Designing a minibinder against a LysM domain-containing protein

A phenylalanine, with its flat, greasy ring, sits on a loop just ahead of a short strand in the target, a LysM domain-containing protein from Phanerochaetaceae fungi. An 82-residue minibinder is modelled against this loop and strand. All structures and binding effects described here are estimates from computation, and only experiments could confirm them.

Target sequence: MFSKLPVFLIVGAFAGAFAQVPPDCDRTYTVQSGDTCNAISKNHAVSTFQLGFVNPGINSGCTNLFVGALLCLGRAGQDCTITHTVESGEFCSEIAGNTGTTVSTLLANNPNVNSGCTNLQVGEVLCTASNVFDYTSA

Starting binder sequence: QLIFEGDEILIEGKNGLVLRLLKRVEDDGEDYLLFEDENGLLMRTTNSQSKDMLIKKMDYSEEEAEDIVKRVVERAKEREAQ

Predicted complex (target, then binder):
């Protein structure tokens, strides 16, 4: 079944939207055939949280990632490049210990991970840097 | 469906996804289209990539996608000439 929204509602949905890479982006990427958000995160050392944070145009299911899409991988001063891809059965304490950081730092750098670490997914990419990137400061 | 509204050029996919053409650009002898989706995500595609996107992501047939790209390019050139 096709959406039959009136044209003026469709145009109004785009009002004020401007697609552009942030001016302070220090790493760019153009989506290639076969890419997924997890694959981009793993292959380009950008955490799952950071990829979505820097590219708010990516929808929650990563289903609008077309070939030719222009992404930023990190902004100057907010660009974690030390990452770990979550494997089956891992916990935050295990990841933090194995990567040389603390659980507190790991959670601060990955705001999408809950304090109980119960929402990790296999293939998710975490920032495991030992310094904190403050994503809440705009 | 392909929608021309004033100067706007919109493509609504059979699955309900909508793209807005921002501009057509020639670069290094190649012609490409700059699209924006409803979430503000920017796509820069050649005509061939645009056709593949329409087929794979918006459920158009090859024949439909080819026609849409041709008509979008023609309308964009007319818009540029104004």
């Amino acid at each position: 079944m096709f959406s039959k929204l009136p044209v003026f509602l469709i145009v109004g949905a785009f009002a004020g939207a401007f697609a552009q890479v942030p001016p302070d982006c220090d790493r760019t990427y153009t989506v290639q055939s076969g890419d997924t958000c997890n694959a981009i995160s793993k292959n380009h050392a950008v955490s799952t949280f950071q990829l979505g944070f820097v590219n708010p145009g990516i929808n929650s299911g990563c289903t609008n990632l077309f070939v030719g899409a222009l992404l930023c991988l990190g902004r100057a001063g907010q660009d974690c490049t030390i990452t770990h891809t979550v494997e089956s059965g891992e916990f935050c304490s295990e990841i933090a210990g194995n990567t040389g950081t603390t659980v507190s730092t790991l959670l601060a750098n990955n705001p999408n991970v809950n304090s109980g670490c119960t929402n990790l997914q296999v293939g998710e990419v975490l920032c495991t840097a030992s310094n904190v990137f403050d994503y809440t400061s705009a | 469906q392909l929608i021309f509204e004033g100067d706007e050029i919109l493509i609504e996919g059979k699955n309900g996804l909508v793209l807005r053409l921002l501009k057509r650009v020639e670069d290094d002898g190649e012609d490409y289209l700059l699209f924006e989706d409803e979430n503000g995500l920017l796509m820069r595609t050649t005509n061939s990539q645009s056709k593949d996107m329409l087929i794979k992501k918006m459920d158009y047939s090859e024949e439909e996608a080819e026609d849409i790209v041709k008509r979008v390019v023609e309308r964009a050139k007319e818009r540029e000439a104004q």

In the starting model, residues 42 and 44 in the binder's fifth strand form backbone hydrogen bonds with target Leu70 and Gly68. Binder Met43, Met53 and Lys57 meet the phenylalanine, Phe66, while the binder's first and third strands touch a hydrophobic stretch near the target's N-terminus. Each trial makes substitutions in the baseline, the best design up to that point, and is compared with it.

What happens when the binder takes Glu12Asn and Gly40Tyr together? Predicted affinity is lower. Glu12, in the second strand, only grazes target Lys4 and Ile10, and Gly40, in the fifth, grazes target Ala19. The variant has no reliable placement on the target. Removing a charge or putting a ring where glycine stood could each be responsible, and the starting design remains the baseline.

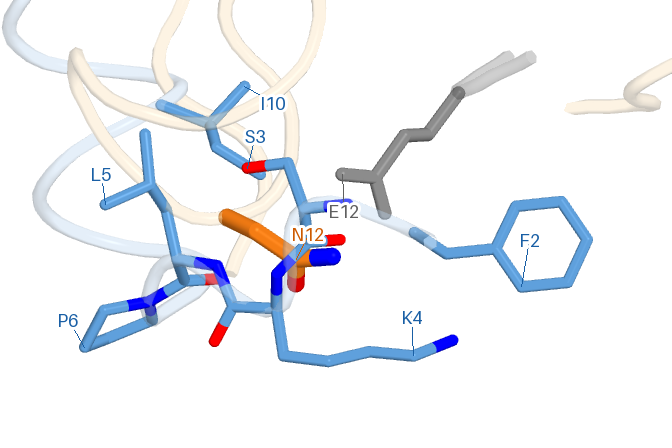
Glu12Asn overlaid on the earlier pose near target Lys4 and Ile10, with the old side chain gray, the new one orange and target residues blue. In every panel, a dashed line is a polar contact in that particular model; the description keeps to bonds found in a majority of the models.

How does the binder fare with Lys14Trp and Gly16Tyr? The calculation disfavors the pair. Neither Lys14, in a loop, nor Gly16, in the third strand, has a lasting contact with the target. With both rings added, the model cannot settle on a bound arrangement, and the substitutions are dropped.

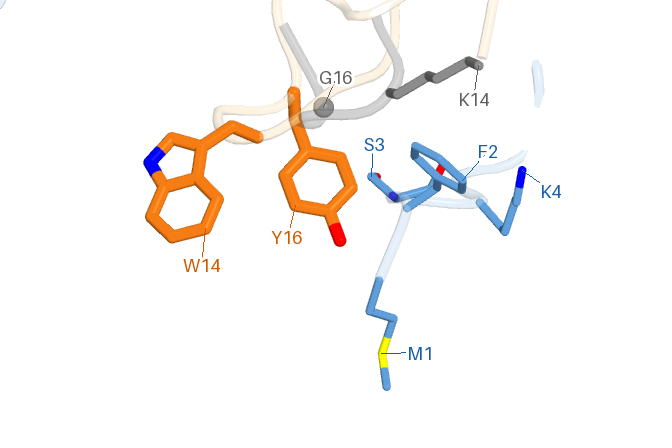
Lys14Trp and Gly16Tyr overlaid on the earlier pose, with target Met1, Phe2, Ser3 and Lys4.

What does Gly16Trp do on its own? It is disfavored by the calculation and is not kept. A position with no regular target contact gains a large ring, and the docking becomes uncertain. Glycine allows backbone shapes that other residues resist, so both aromatic replacements here may disturb the binder's own fold.

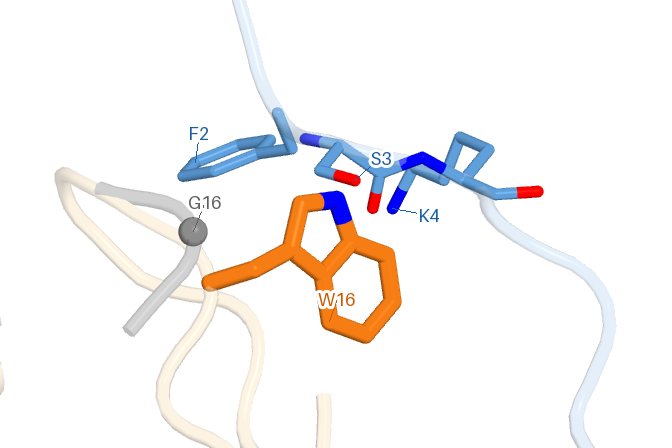
Gly16Trp overlaid on the earlier pose, with target Phe2, Ser3 and Lys4.

What comes of combining Lys14Leu with Arg44Met? Predicted affinity falls. Binder Lys14 has no consistent partner on the target, whereas Arg44 lies against target Leu70 and bonds through its backbone to Gly68. The variant trades positive charges for hydrophobic groups and yields no dependable complex. Neither substitution can be blamed individually, and neither is retained.

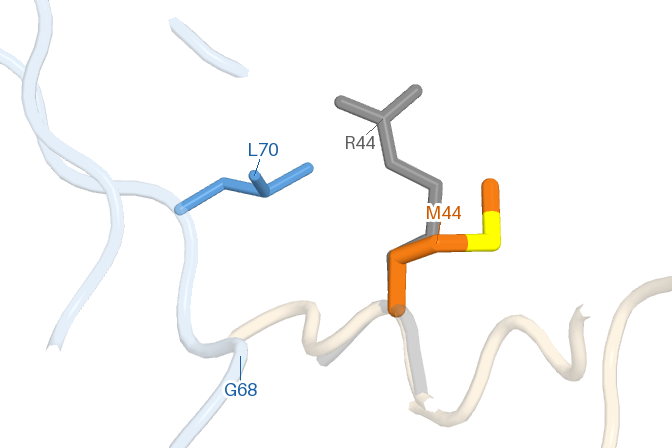
Arg44Met overlaid on the earlier pose, with target Gly68 and Leu70.

What is the effect of Leu41Val? The variant has lower predicted affinity and is set aside. In the binder's fifth strand, Leu41 reaches target Gly57, Asn64 and Ala69. Valine is shorter and may be unable to span that patch, although its placement is too uncertain to show which contacts go.

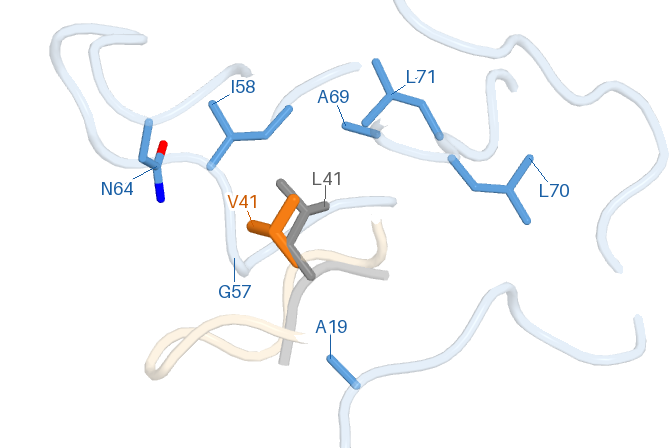
Leu41Val and nearby target residues, including Gly57, Asn64 and Ala69.

How does the calculation treat Met43Ile? It favors the substitution, which enters the baseline. Both side chains rest on target Phe66, Gly68 and Ala69, so the contacts alone do not explain the gain. Isoleucine is less flexible than methionine and well suited to strands, and it may steady the binder's fifth strand where it pairs with the target.

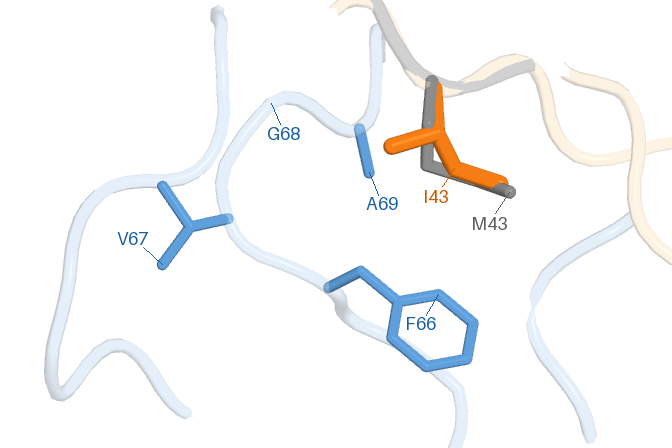
Met43Ile with target Phe66, Val67, Gly68 and Ala69.

What follows from Asn15Val together with Arg44Leu? Predicted affinity drops below the baseline's. Asn15, in a binder loop, only brushes target Met1, while Arg44 meets target Gly68 and Leu70. No trustworthy pose emerges to show what the hydrophobic replacements do, so the cause stays open and both are discarded.

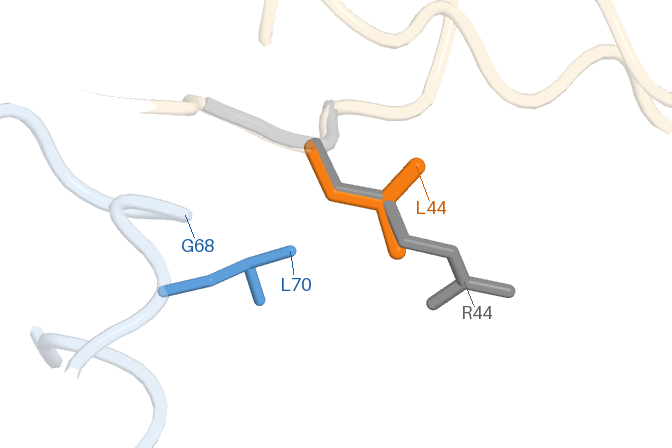
Arg44Leu overlaid on the earlier pose, with target Gly68 and Leu70.

Where does Leu42Gln leave the design? Its predicted affinity is lower, so leucine stays. Binder Leu42 shares a backbone hydrogen bond with target Leu70 and also leans on that residue. Glutamine could in principle keep the bond, yet the variant is not docked with confidence. A polar amide may be a poor neighbor for the target's leucine.

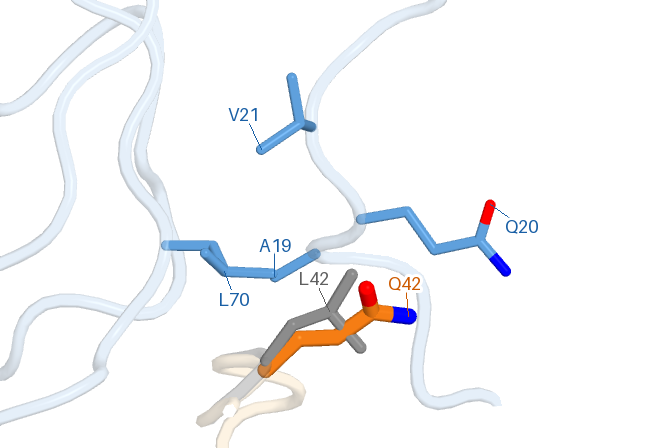
Leu42Gln with target Ala19, Gln20, Val21 and Leu70.

What does Met53Asn bring? Predicted affinity is much higher, and this variant becomes the baseline. Met53, in the binder's first helix, touches only target Phe66. Asparagine keeps that contact, adds Val67 and forms a hydrogen bond with Val67's backbone. Binder Leu19 and Met58 now reach Phe66 and Gln49 reaches Val67, while Leu42 and Arg44 stop resting against target Leu70. The short polar side chain seems to let the binder close more snugly around the loop.

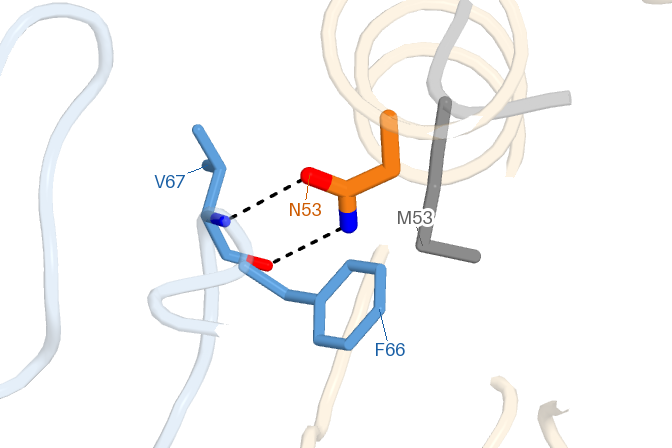
Met53Asn with target Phe66 and Val67.

How does Asn53Val compare? The calculation strongly disfavors it, and asparagine is retained. Valine still touches target Phe66, but it loses the contact with Val67 and has no polar group for the hydrogen bond. Binder Met58 leaves Phe66, while Leu42 and Arg44 return to target Leu70. Small size alone appears insufficient at this position.

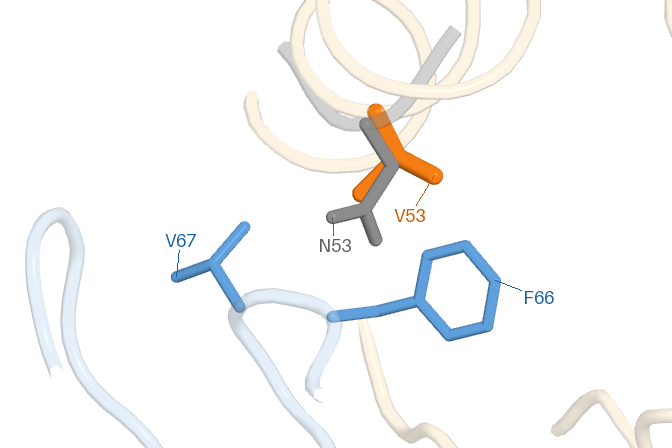
Asn53Val with target Phe66 and Val67.

What happens with Ile3Phe and Leu19Phe? Predicted affinity is far lower, and the baseline stands. The new rings, in the binder's first and third strands, keep the old partners, target Val7 and Phe66 respectively. Binder Arg44 regains target Leu70, but Asn53 no longer lies against Val67 and Met58 loses Phe66. Crowding by the ring at position 19 is plausible, though the trial does not separate the substitutions.

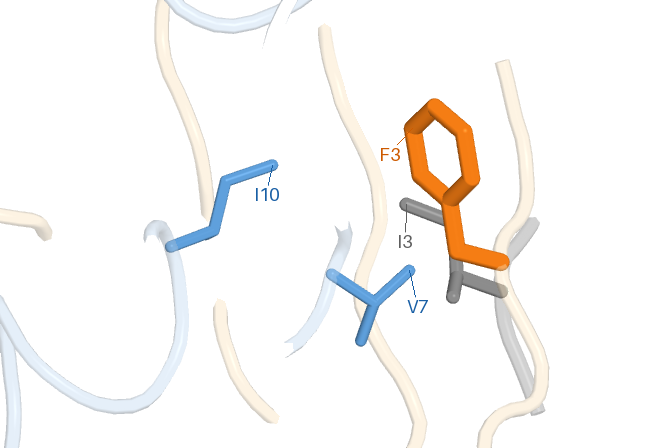
Ile3Phe with target Val7 and Ile10.

What about Asn53Gln? It is heavily disfavored by the calculation and goes no further. Glutamine keeps the contacts with target Phe66 and Val67, including the hydrogen bond to the latter's backbone. However, binder Leu17 loses Phe66 and Gln49 loses Val67. The bond by itself is therefore not enough, and the extra carbon may hold neighboring residues away from the loop.

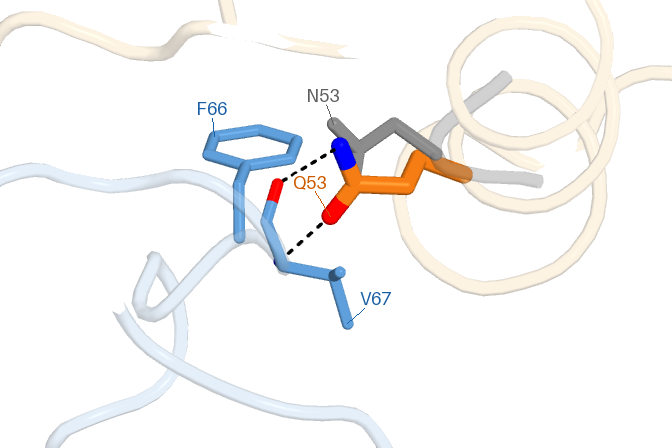
Asn53Gln with target Phe66 and Val67.

What does Arg44Ile do alone? Predicted affinity is essentially unchanged. Isoleucine preserves the backbone hydrogen bond to target Gly68 and adds a contact with Phe14. The binder shifts, so that its Lys23 touches target Phe14 and bonds to the backbone of Ala13, which binder Val25 also meets. These additions bring no net predicted benefit, and the baseline keeps arginine.

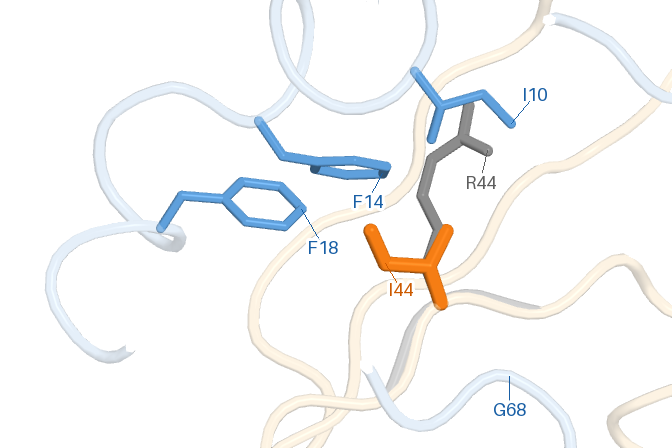
Arg44Ile with target Ile10, Phe14, Phe18 and Gly68, the old binder overlaid on the new pose.

How do Ile43Val and Asn53Val perform together? Predicted affinity falls sharply, and neither is kept. Val43 retains isoleucine's partners, target Phe66, Gly68 and Ala69, whereas Val53 loses Val67 and the hydrogen bond. Binder Met58 again leaves Phe66 as Arg44 regains target Leu70. Asn53Val alone is already very costly, so this says little about valine at position 43.

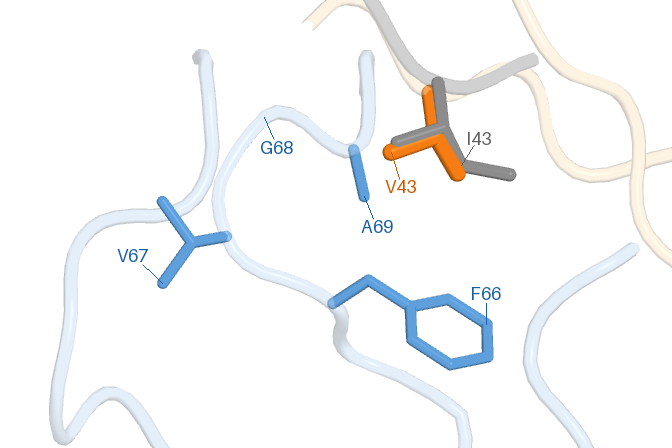
Ile43Val with target Phe66, Val67, Gly68 and Ala69.

What is the result of Asn53Phe? The calculation disfavors it by a wide margin, and it is dropped. Asparagine's contacts with target Phe66 and Val67 give way to a complex that cannot be modelled reliably. The ring is bulky and cannot make the side-chain hydrogen bond. Taken together, the variants here suggest a need for a residue that is both short and polar.

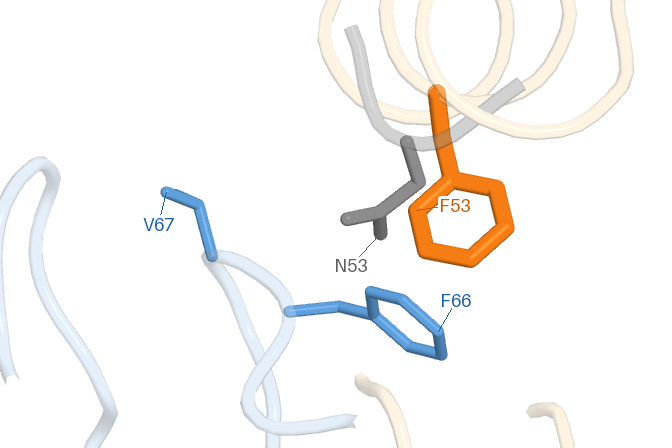
Asn53Phe with target Phe66 and Val67.

What do Glu8Gly and Leu17Phe produce? Predicted affinity is higher, and both join the baseline. Position 8, in the binder's second strand, has no persistent target contact before or after. In the third strand, Leu17 touches only target Phe66, while phenylalanine also covers Thr63 and Asn64. That broader coverage of the loop is a reasonable explanation, but a contribution from the glycine cannot be excluded.

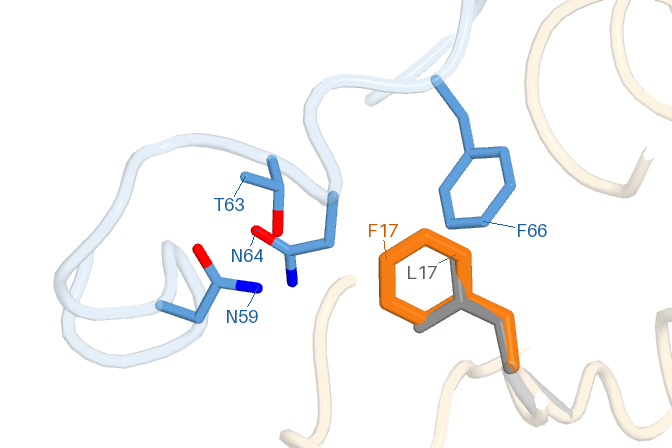
Leu17Phe with target Asn59, Thr63, Asn64 and Phe66, the old binder overlaid on the new pose.

How does the design respond to Asp37Leu with Met58Lys? Its predicted affinity is much lower, so both are discarded. In the binder's fourth strand, Asp37's hydrogen bond to target Asn64 is replaced by nonpolar contact with Asn64 and Phe66. In the helix, Lys58 only skims the Phe66 ring that methionine rests on. The binder moves, separating its Phe17 from target Thr63, Leu19 from Phe66 and Leu41 from Asn64. Either the missing bond or the new charge beside the ring could be responsible.

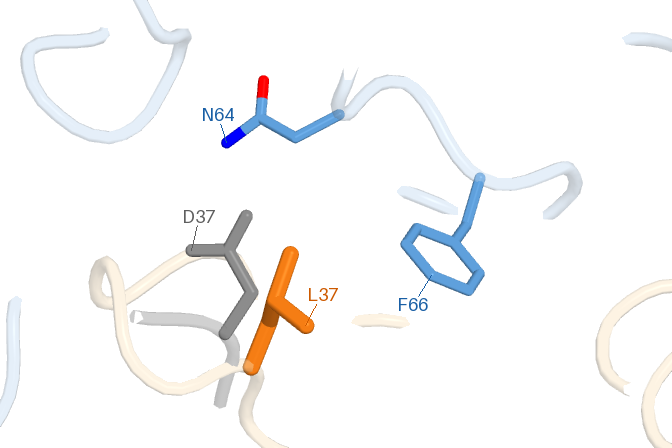
Asp37Leu with target Asn64 and Phe66.

What changes with Arg44Leu and Thr45Ser? The calculation rates the variant about level with the baseline, which stays as it is. Like arginine in the current baseline, Leu44 bonds to target Gly68 and touches Leu70, and it also reaches Phe2 and Ile10. Thr45 lightly brushes target Val67 and Gly68, and serine brushes only Val67. The pose shifts, bringing binder Asp27 against target Leu5. Position 44 thus seems to tolerate hydrophobic residues here, which hints that the earlier losses involve the accompanying substitutions or the older baselines.

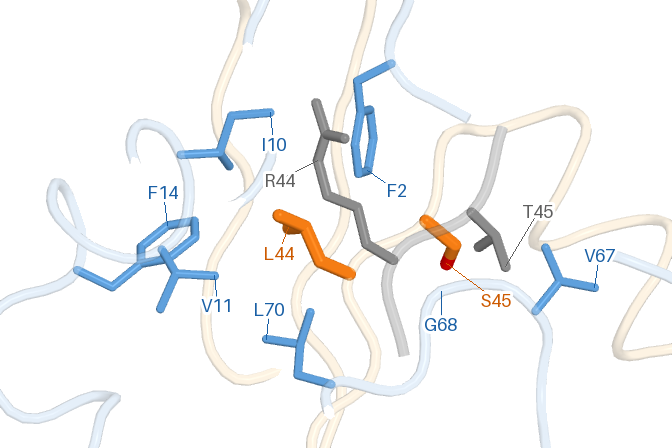
Arg44Leu and Thr45Ser with target residues including Phe2, Ile10, Val67, Gly68 and Leu70.

What does Leu41Asn do? It is disfavored by the calculation, and leucine remains. Asparagine touches target Gly57 and bonds to its backbone but gives up Asn64 and Ala69. Binder Asn39 and Lys57 gain hydrogen bonds to the backbones of target Gly57 and Leu65 respectively, while Asp37 loses its bond to Asn64. As with valine, the result suggests that leucine's nonpolar reach matters, and the added bonds do not make up for it.

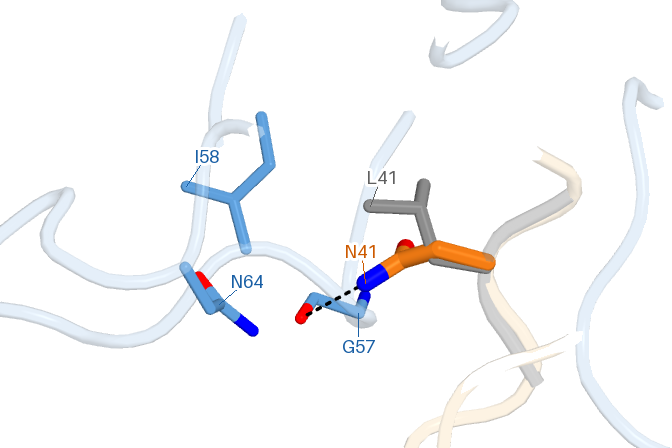
Leu41Asn with target Gly57, Ile58 and Asn64, the old binder overlaid on the new pose.

The best design overall carries Glu8Gly, Leu17Phe, Met43Ile and Met53Asn. Its predicted affinity is far higher than the starting design's, and its interface is modelled with confidence.

Final binder sequence: QLIFEGDGILIEGKNGFVLRLLKRVEDDGEDYLLFEDENGLLIRTTNSQSKDNLIKKMDYSEEEAEDIVKRVVERAKEREAQ

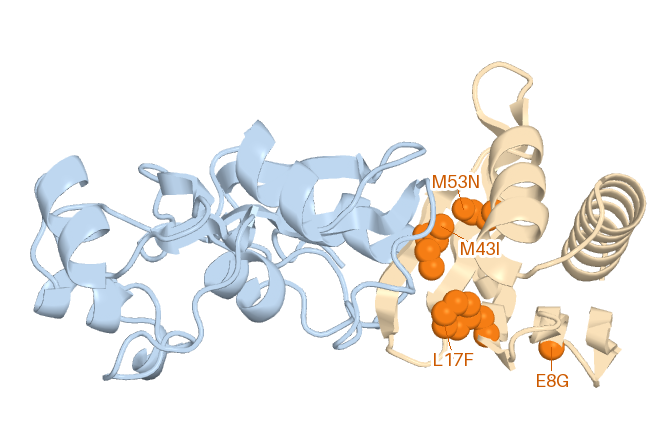
The final complex, with the target pale blue, the binder pale orange and the side chains that differ from the start as orange spheres.

What does this target want from a binder? The predictions favor surrounding target Phe66 with binder Phe17, Leu19, Ile43, Asn53, Lys57 and Met58, while the backbones of binder residues 42 and 44 pair with target Leu70 and Gly68. The clearest preference is asparagine at position 53, short and able to bond to the backbone of target Val67. Isoleucine is preferred to methionine at 43, and leucine to the alternatives tried at 41 and 42. An aromatic ring at 17 and a hydrogen-bonding aspartate at 37, both beside target Asn64, also appear useful, though that evidence comes from paired substitutions. The side chain at 44 seems more negotiable.

The predictions argue against longer or nonpolar residues at 53, shorter ones at 41, glutamine at 42 and large rings at 16. More tentatively, they discourage extra bulk at 19 and a charge at 58. Added contacts with the target's N-terminal stretch bring no clear computed gain, so the favored approach is a close fit around the Phe66 loop and the strand that follows it.